Editing a minibinder against a TorD/DmsD family chaperone

The target was a TorD/DmsD family molecular chaperone from Symbiobacterium terraclitae. Its site spanned several helices and adjoining loops, mixing hydrophobic and charged side chains.

Target sequence: MSQAHITLAEVRLALFQLLQAAYAVPATPELAGALAEVAAAYGEALGCALPQLAPLEPGPDLAEFHRLFVGPERLVAPPYESVYVSPEPALMQEATFAVRSFYRRHGLTLGPERNEPDDHIAFELEFYARLQAGALAGAGEDLIEPQRRFLTEHLARWVPAFCGRIAEGSRSPFYRSLAALTRAVIQLDAEHLNPAAHAKEESTA

Starting binder, 75 residues: MSGWYKDTFEYFRRRIEEAIEEGDEESLKGYAFLLSINLLHFEMNDSFEGEGDDDEEEYEESVEFLKNVVEKYFS

This is the structural model for those sequences.
């Protein structure tokens, strides 16, 4: 009888849940530590080196979170898909509508008390993590294809550029390294979820 | 799609139970950590409303489950 071992898919879910939290709220030392630990485990399981997180500086990095993503001044890296997919207002509205429609096809609607647009990075990552969790918990192969589509149609279209703005504009070694990590794992997912390679949770060599 | 968090909490509780049954302390610590991340994720970022509505009950059950596991098997 084989013993239970933590799988690649289980670590991947935790990684995306922690990435989501890091963009939803200012990072704490506890969050940064957990994220570093899970990222290291994920890289080890894949046999590849992932970007390492720089140390969090809680005071300066709290201010930097607001400067990057919240305001009140002009944001360095606005955390919304529509900002990165087109300068044209009509196409920006189409991106937001497309994301909302994707959520609704899976029976999910953002609650009425939220104050952020549907295409905010925190919501897109939360939704993506829920698809991953569903695939683990017994929804089966049905949720692998939705993950690939959501990645291709949304996350991969804009998150690399979003991470690029953080890398170029952030004063924080922590947020720059978080952006590098985020970009790397999005790229790995794009490779891993390719239909020809999705037969296993691990990538084929 | 039914309660997305409910099924996930049940999944990780089952993996913890399997690790206990097998005496696999390393997996037990790993799965307890992973369950704690999933519980925190629900608590902090439950932004979406779905058709399932027993996620809150399952969340509370899983918090109690994890507390008992930690008390019994950890330091």
């Amino acid at each position: 009888m084989s013993q239970a071992h933590i799988t690649l898919a289980e670590v991947r879910l935790a990684l995306f849940q922690l990435l989501q939290a890091a963009y939803a709220v200012p990072a704490t030392p506890e969050l940064a530590g957990a994220l570093a630990e899970v990222a290291a485990a994920y890289g080890e399981a894949l046999g590849c080196a992932l970007p390492q997180l720089a140390p969090l500086e809680p005071g300066p990095d709290l201010a930097e979170f607001h400067r990057l993503f919240v305001g009140p001044e002009r944001l360095v890296a606005p955390p919304y898909e529509s900002v990165y997919v087109s300068p044209e207002p009509a196409l920006m509205q189409e991106a937001t509508f497309a994301v909302r429609s994707f959520y609704r096809r899976h029976g999910l609607t953002l609650g009425p008390e939220r104050n952020e647009p549907d295409d905010h990075i925190a919501f897109e990552l939360e939704f993506y993590a829920r698809l991953q969790a569903g695939a683990l918990a017994g929804a089966g192969e049905d949720l692998i294809e939705p993950q690939r589509r959501f990645l291709t149609e949304h996350l991969a279209r804009w998150v690399p550029a979003f991470c690029g703005r953080i890398a170029e504009g952030s004063r924080s070694p922590f947020y720059r390294s978080l952006a590098a990590l985020t970009r790397a794992v999005i790229q790995l997912d794009a490779e891993h979820l390719n239909p020809a390679a999705h037969a296993k949770e691990e990538s084929t060599a | 799609m039914s309660g997305w968090y409910k099924d996930t909490f049940e999944y990780f509780r089952r993996r913890i139970e399997e690790a206990i049954e097998e005496g696999d302390e390393e997996s037990l610590k790993g799965y307890a950590f992973l369950l704690s991340i999933n519980l925190l994720h629900f608590e902090m970022n439950d932004s979406f409303e779905g058709e399932g509505d027993d996620d809150e009950e399952e969340y509370e059950e899983s918090v109690e489950f994890l507390k008992n596991v930690v008390e019994k098997y950890f330091s």

Every structure and effect described here came from computational prediction, and none was measured. Each round edited the parent, meaning the best binder so far.

Round 1 tried E22N/I37R/H41T. Binder E22 had touched target Q3 and A4, while on the second helix I37 lay against target A14 and L18, and H41 against Q17, Q20 and E126. The predicted outcome for engagement of the target was a large loss. R37 moved to target A34 and V38, T41 kept only Q17, and N22 made no lasting contact. Charge on a hydrophobic patch may have hurt, though no edit was isolated.

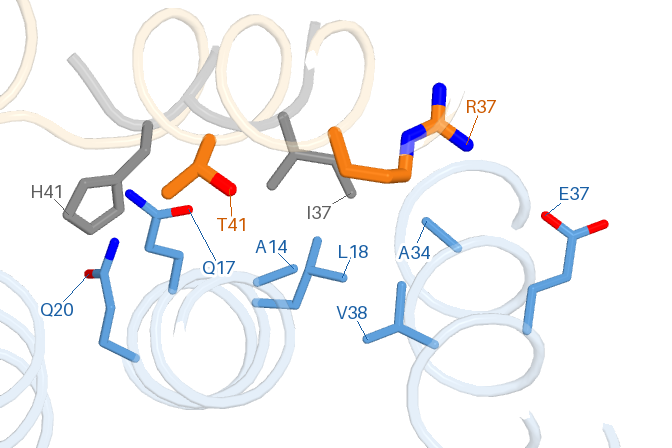
I37R/H41T near target A14, Q17 and L18, with old side chains gray, new ones orange and target residues blue. These views use one predicted model apiece and draw its polar contacts as dashes; the text follows the consensus of the predictions, so the two can differ.

Round 2 tried F48R in the binder's loop, where phenylalanine had filled a pocket of target Y103, L108, L110, F123, E126, F127 and R130. When arginine went in, predicted affinity rose, and this became the parent. R48 still touched target L108, L110 and F123 and formed a salt bridge with E126, which probably outweighed the lost aromatic packing.

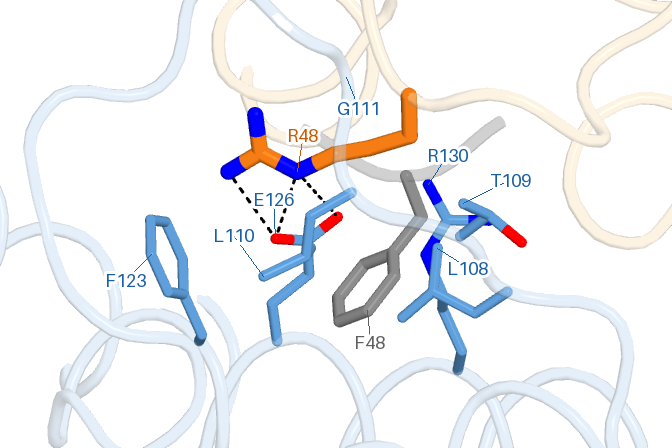
F48R among target L108, L110, F123 and E126.

Round 3 tried S27D/N45L/S47N. Binder S27 had hydrogen-bonded to the target's A4 backbone and N45 to its Q20, while S47 grazed its G111. What the edits did, basically, was reduce predicted binding. D27 rested on target H5, L45 on target E126, and N47 had no stable partner. The missing hydrogen bonds were a plausible cause.

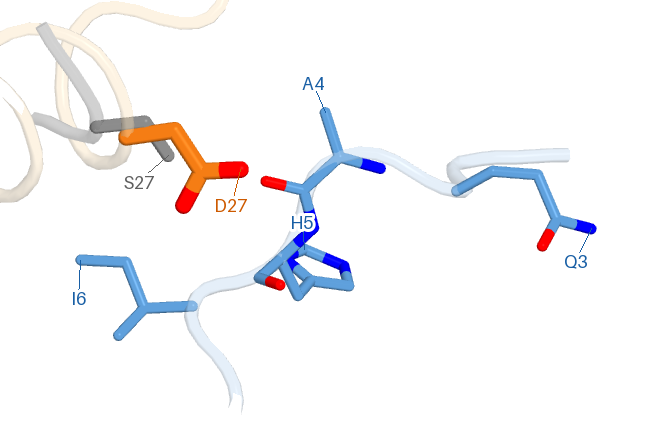
S27D beside target A4 and H5.

Round 4 tried R15K on the first helix, where arginine had formed a salt bridge with target E10. The predicted outcome for engagement was essentially no change, and the parent stayed. K15 only brushed E10, suggesting that the bridge was dispensable.

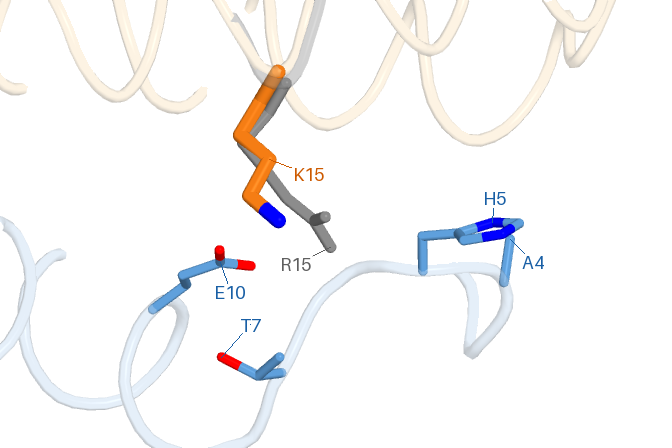
R15K near target T7 and E10.

Round 5 tried W4Y, replacing a tryptophan that lay against target H106, F127 and R130. With tyrosine in the binder, predicted affinity fell. Y4 hydrogen-bonded to target Q17 and touched R130 and A133, but left H106 and F127. The larger ring probably covered this surface better.

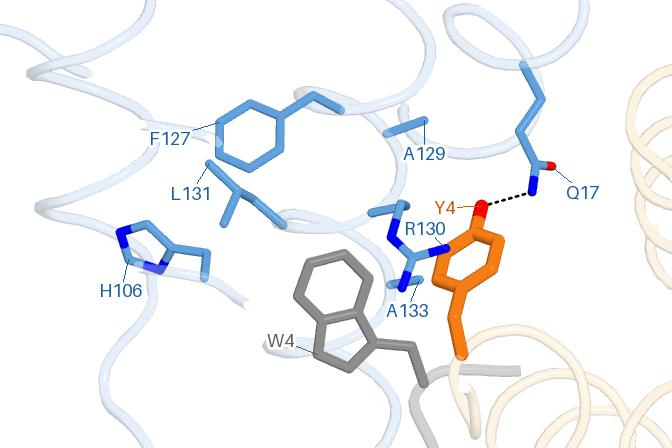
W4Y with target Q17, H106, F127 and R130.

Round 6 tried E22P/L34I/S47T. Binder L34 had rested on target I6, while E22 and S47 made only glancing contacts. The edits basically left predicted binding as it was and were dropped. I34 kept target I6 and added E10, apparently preserving the hydrophobic fit, while P22 and T47 touched little or nothing.

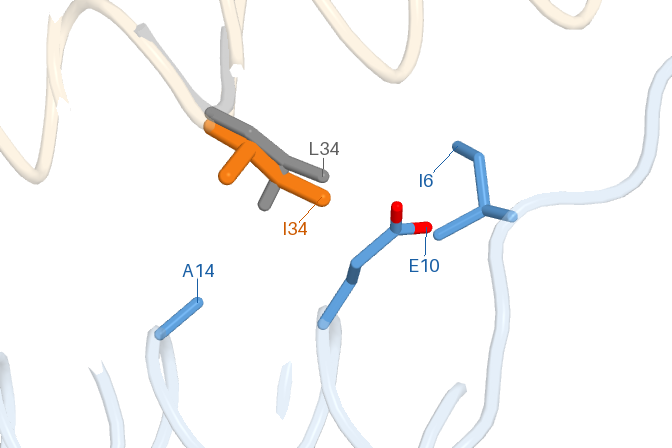
L34I beside target I6, E10 and A14.

Round 7 tried G30S, at a second-helix glycine that skimmed target I6. The computed outcome for engagement was no real change. Serine made fuller contact with I6, seemingly to little benefit, and glycine stayed.

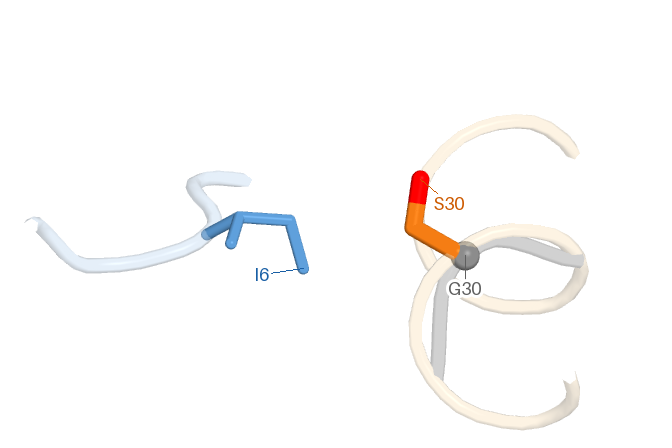
G30S next to target I6.

Round 8 tried Y5R/I37F/H41Q. Binder Y5 had touched target R130, I37 target A14, Q17 and L18, and H41 target Q17. When these went in, predicted affinity fell sharply. The binder could not be placed reliably, so no contacts were available to explain the loss.

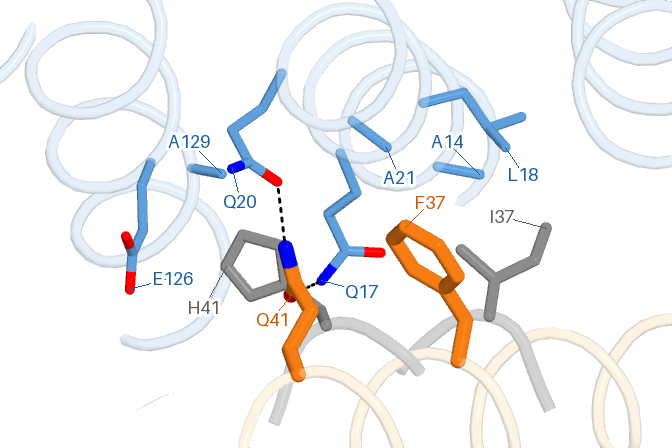
I37F/H41Q with target A14, Q17, L18 and Q20.

Round 9 tried F33W/L40F/E49F. Binder F33 had lain against target A34, E37 and V38, L40 had no regular partner, and E49 shared a backbone hydrogen bond with target T109. What the set did was boost predicted binding, making it the parent. The binder shifted, and W33 touched target I6, V38 and A41 and hydrogen-bonded to E37. F40 reached target L18, E30, L31 and A34, and F49 filled the pocket once occupied by binder F48. Greater hydrophobic burial probably helped, but no single edit could be credited.

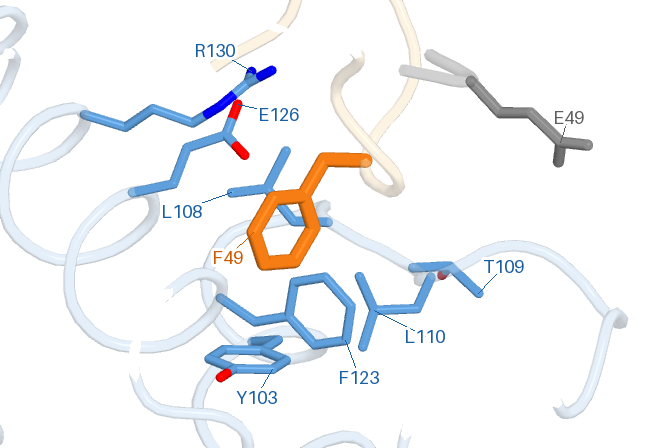
E49F among target Y103, L108, F123 and R130, with the old binder laid onto the new pose.

Round 10 tried L34K, where leucine had sat against target I6 and E10. The predicted outcome for engagement was a large loss. K34 formed a salt bridge with target E10 but left I6, and the binder shifted, losing contacts with target H5. An ion pair apparently could not replace the nonpolar packing that leucine or isoleucine supplied.

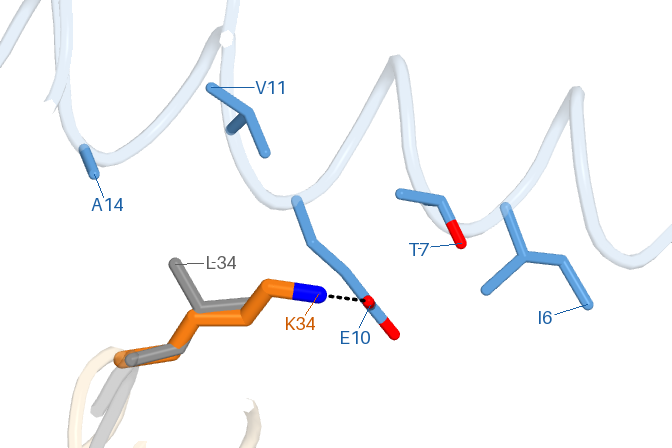
L34K near target I6 and E10.

Round 11 tried G50E, at a loop glycine whose backbone had hydrogen-bonded to target R130. When glutamate went in, predicted affinity held, and the parent stayed. The backbone bonded to target T109 instead, perhaps an even trade.

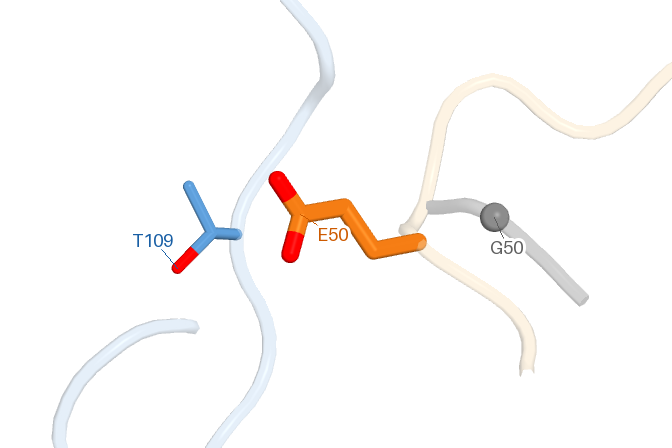
G50E beside target T109.

Round 12 tried R15K/D46K/S47K. Binder R15 had paired with target E10, D46 had no settled contact, and S47 had hydrogen-bonded to target E126 and R130. The lysines basically left predicted binding as it was and were not kept. K15 grazed target E10 and the others found no partner, suggesting that the original polar contacts mattered little.

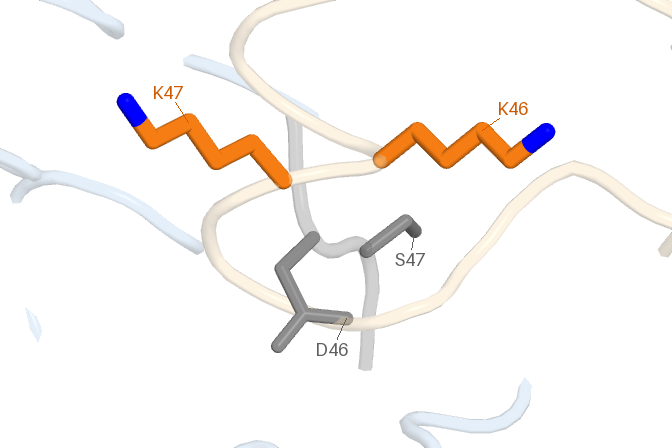
D46K/S47K, with the old binder laid onto the new pose and no target residue close enough to draw.

Round 13 tried S27D/H41N/G50E. Binder S27 had touched target H5, H41 had hydrogen-bonded to target Q20 and the Q17 backbone, and G50 to target R130. The modelled outcome for engagement was a loss. D27 bonded to target H5 and E50 to target T109, while N41 lost the Q17 backbone bond. Since G50E alone had been neutral, the other edits were likelier causes.

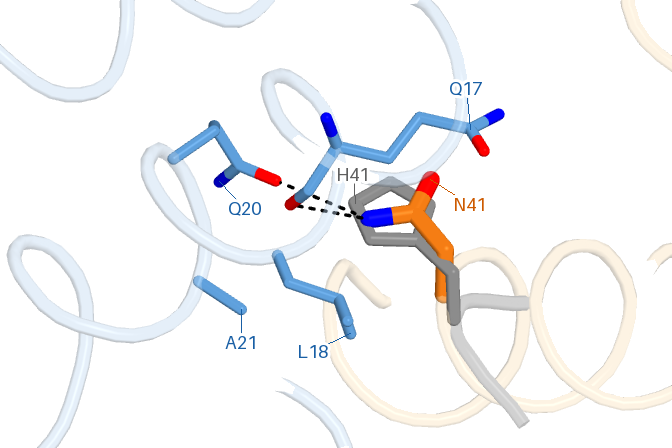
H41N near target Q17 and Q20.

Round 14 tried G30A/W33L/G50E. Binder G30 had skimmed target I6, W33 had spanned target I6, E37, V38 and A41, and G50 had bonded to target R130. With these edits in, predicted affinity fell. L33 touched only target M1, A30 made faint contacts, and E50 again bonded to target T109. Losing the tryptophan's packing and hydrogen bond seemed the likeliest reason.

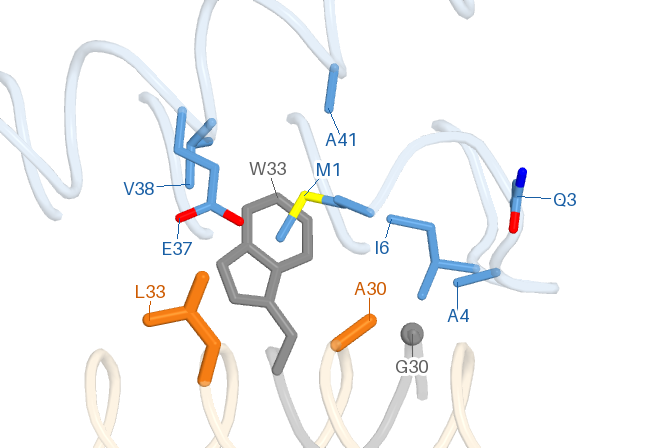
G30A/W33L with target M1, I6, E37 and V38.

Round 15 tried I37Y/R48A/F49R. Binder I37 had touched target A14, L18 and V38, R48 had met target G111 and F123, and F49 had filled the target's aromatic pocket. What these did was greatly reduce predicted binding. Y37 turned to target A34, E37 and V38, while A48 and R49 held no lasting contact. Vacating both the pocket and the A14/L18 patch probably contributed.

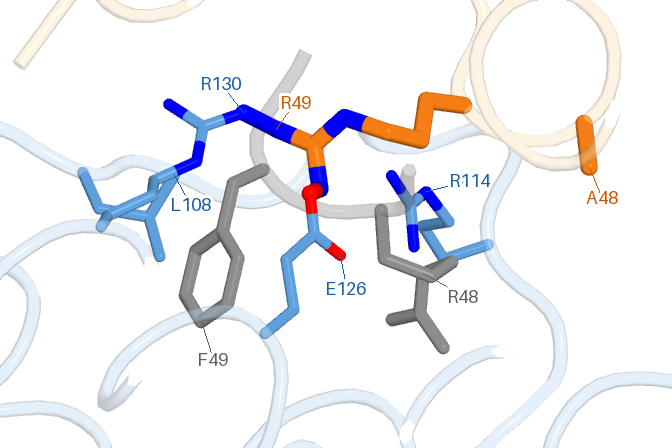
R48A/F49R with target L108, R114, E126 and R130, the old binder laid onto the new pose.

Round 16 tried H41N alone, replacing the histidine bonded to target Q20 and the Q17 backbone. The predicted outcome for engagement was a loss. N41 still touched Q17 and bonded to Q20, but was perhaps too short to reach the backbone. This edit could therefore have accounted for round 13.

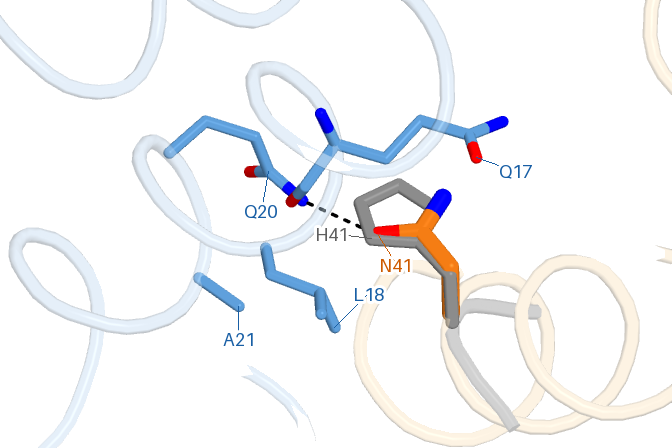
H41N among target Q17, L18, Q20 and A21.

Round 17 tried S47K alone, at the serine bonded to target E126 and R130. When lysine went in, predicted affinity held, and the parent stayed. K47 merely brushed target E126, again suggesting that the serine's bonds were expendable.

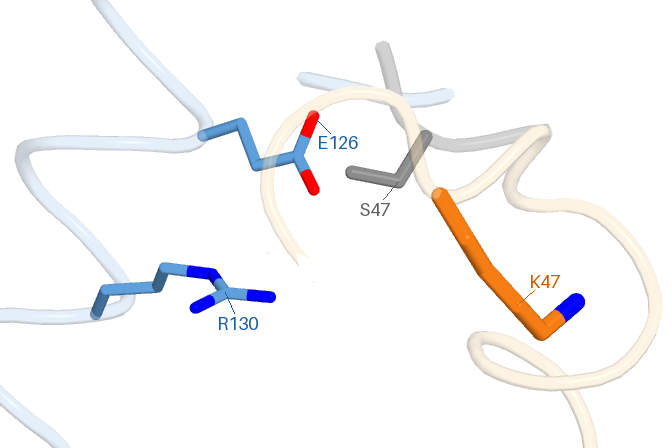
S47K near target E126 and R130.

Round 18 tried D24V/I37D/F49T. Binder D24 had hydrogen-bonded to target H5, I37 had covered target A14, L18 and V38, and F49 had occupied the pocket. What the edits did, basically, was cut predicted binding severely. No dependable arrangement of the complex emerged, so the loss of hydrophobic anchors remained only a possible explanation.

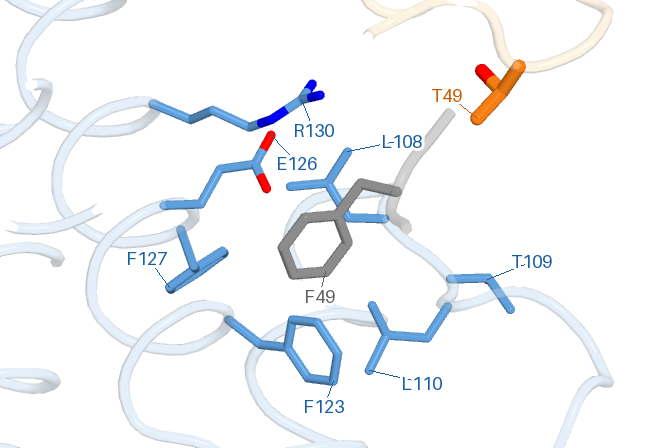
F49T with target L108, F123, F127 and R130, the variant laid onto the parent's pose.

The best design overall came from round 9 and carried F33W/L40F/F48R/E49F. It ranked above the start, and its interface was predicted with confidence.

Final sequence: MSGWYKDTFEYFRRRIEEAIEEGDEESLKGYAWLLSINLFHFEMNDSRFGEGDDDEEEYEESVEFLKNVVEKYFS

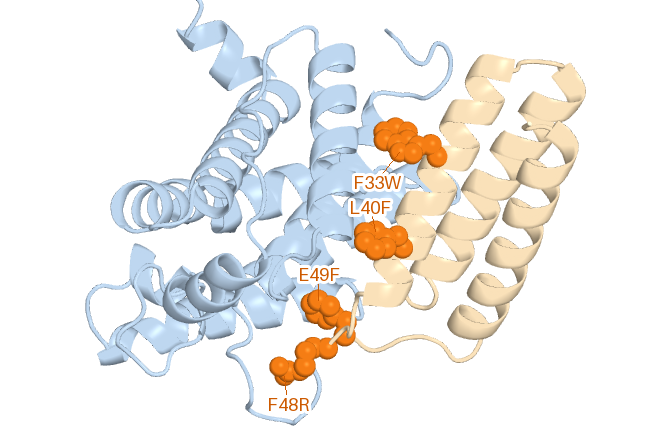
The whole final complex, target pale blue and binder pale orange, with side chains that differ from the start as orange spheres.

The predictions favored a hydrophobic face on the binder's second helix: an aliphatic residue at 34 against target I6, isoleucine at 37 over target A14 and L18, and aromatics at 33 and 40. In the loop they favored arginine at 48 beside a phenylalanine at 49, which filled the pocket around target F123 and F127. Support for positions 33, 37, 40 and 49 came only from combined edits. Single edits supported tryptophan at binder position 4, near target R130, and histidine at 41, bonding to target Q17 and Q20.

Binder positions 15, 30, 47 and 50 each tolerated a substitution without gain. The predictions argued against lysine at 34 and smaller side chains at 4 or 41, and every set that replaced I37 fared far worse. Above all, they favored keeping the target's hydrophobic patches covered.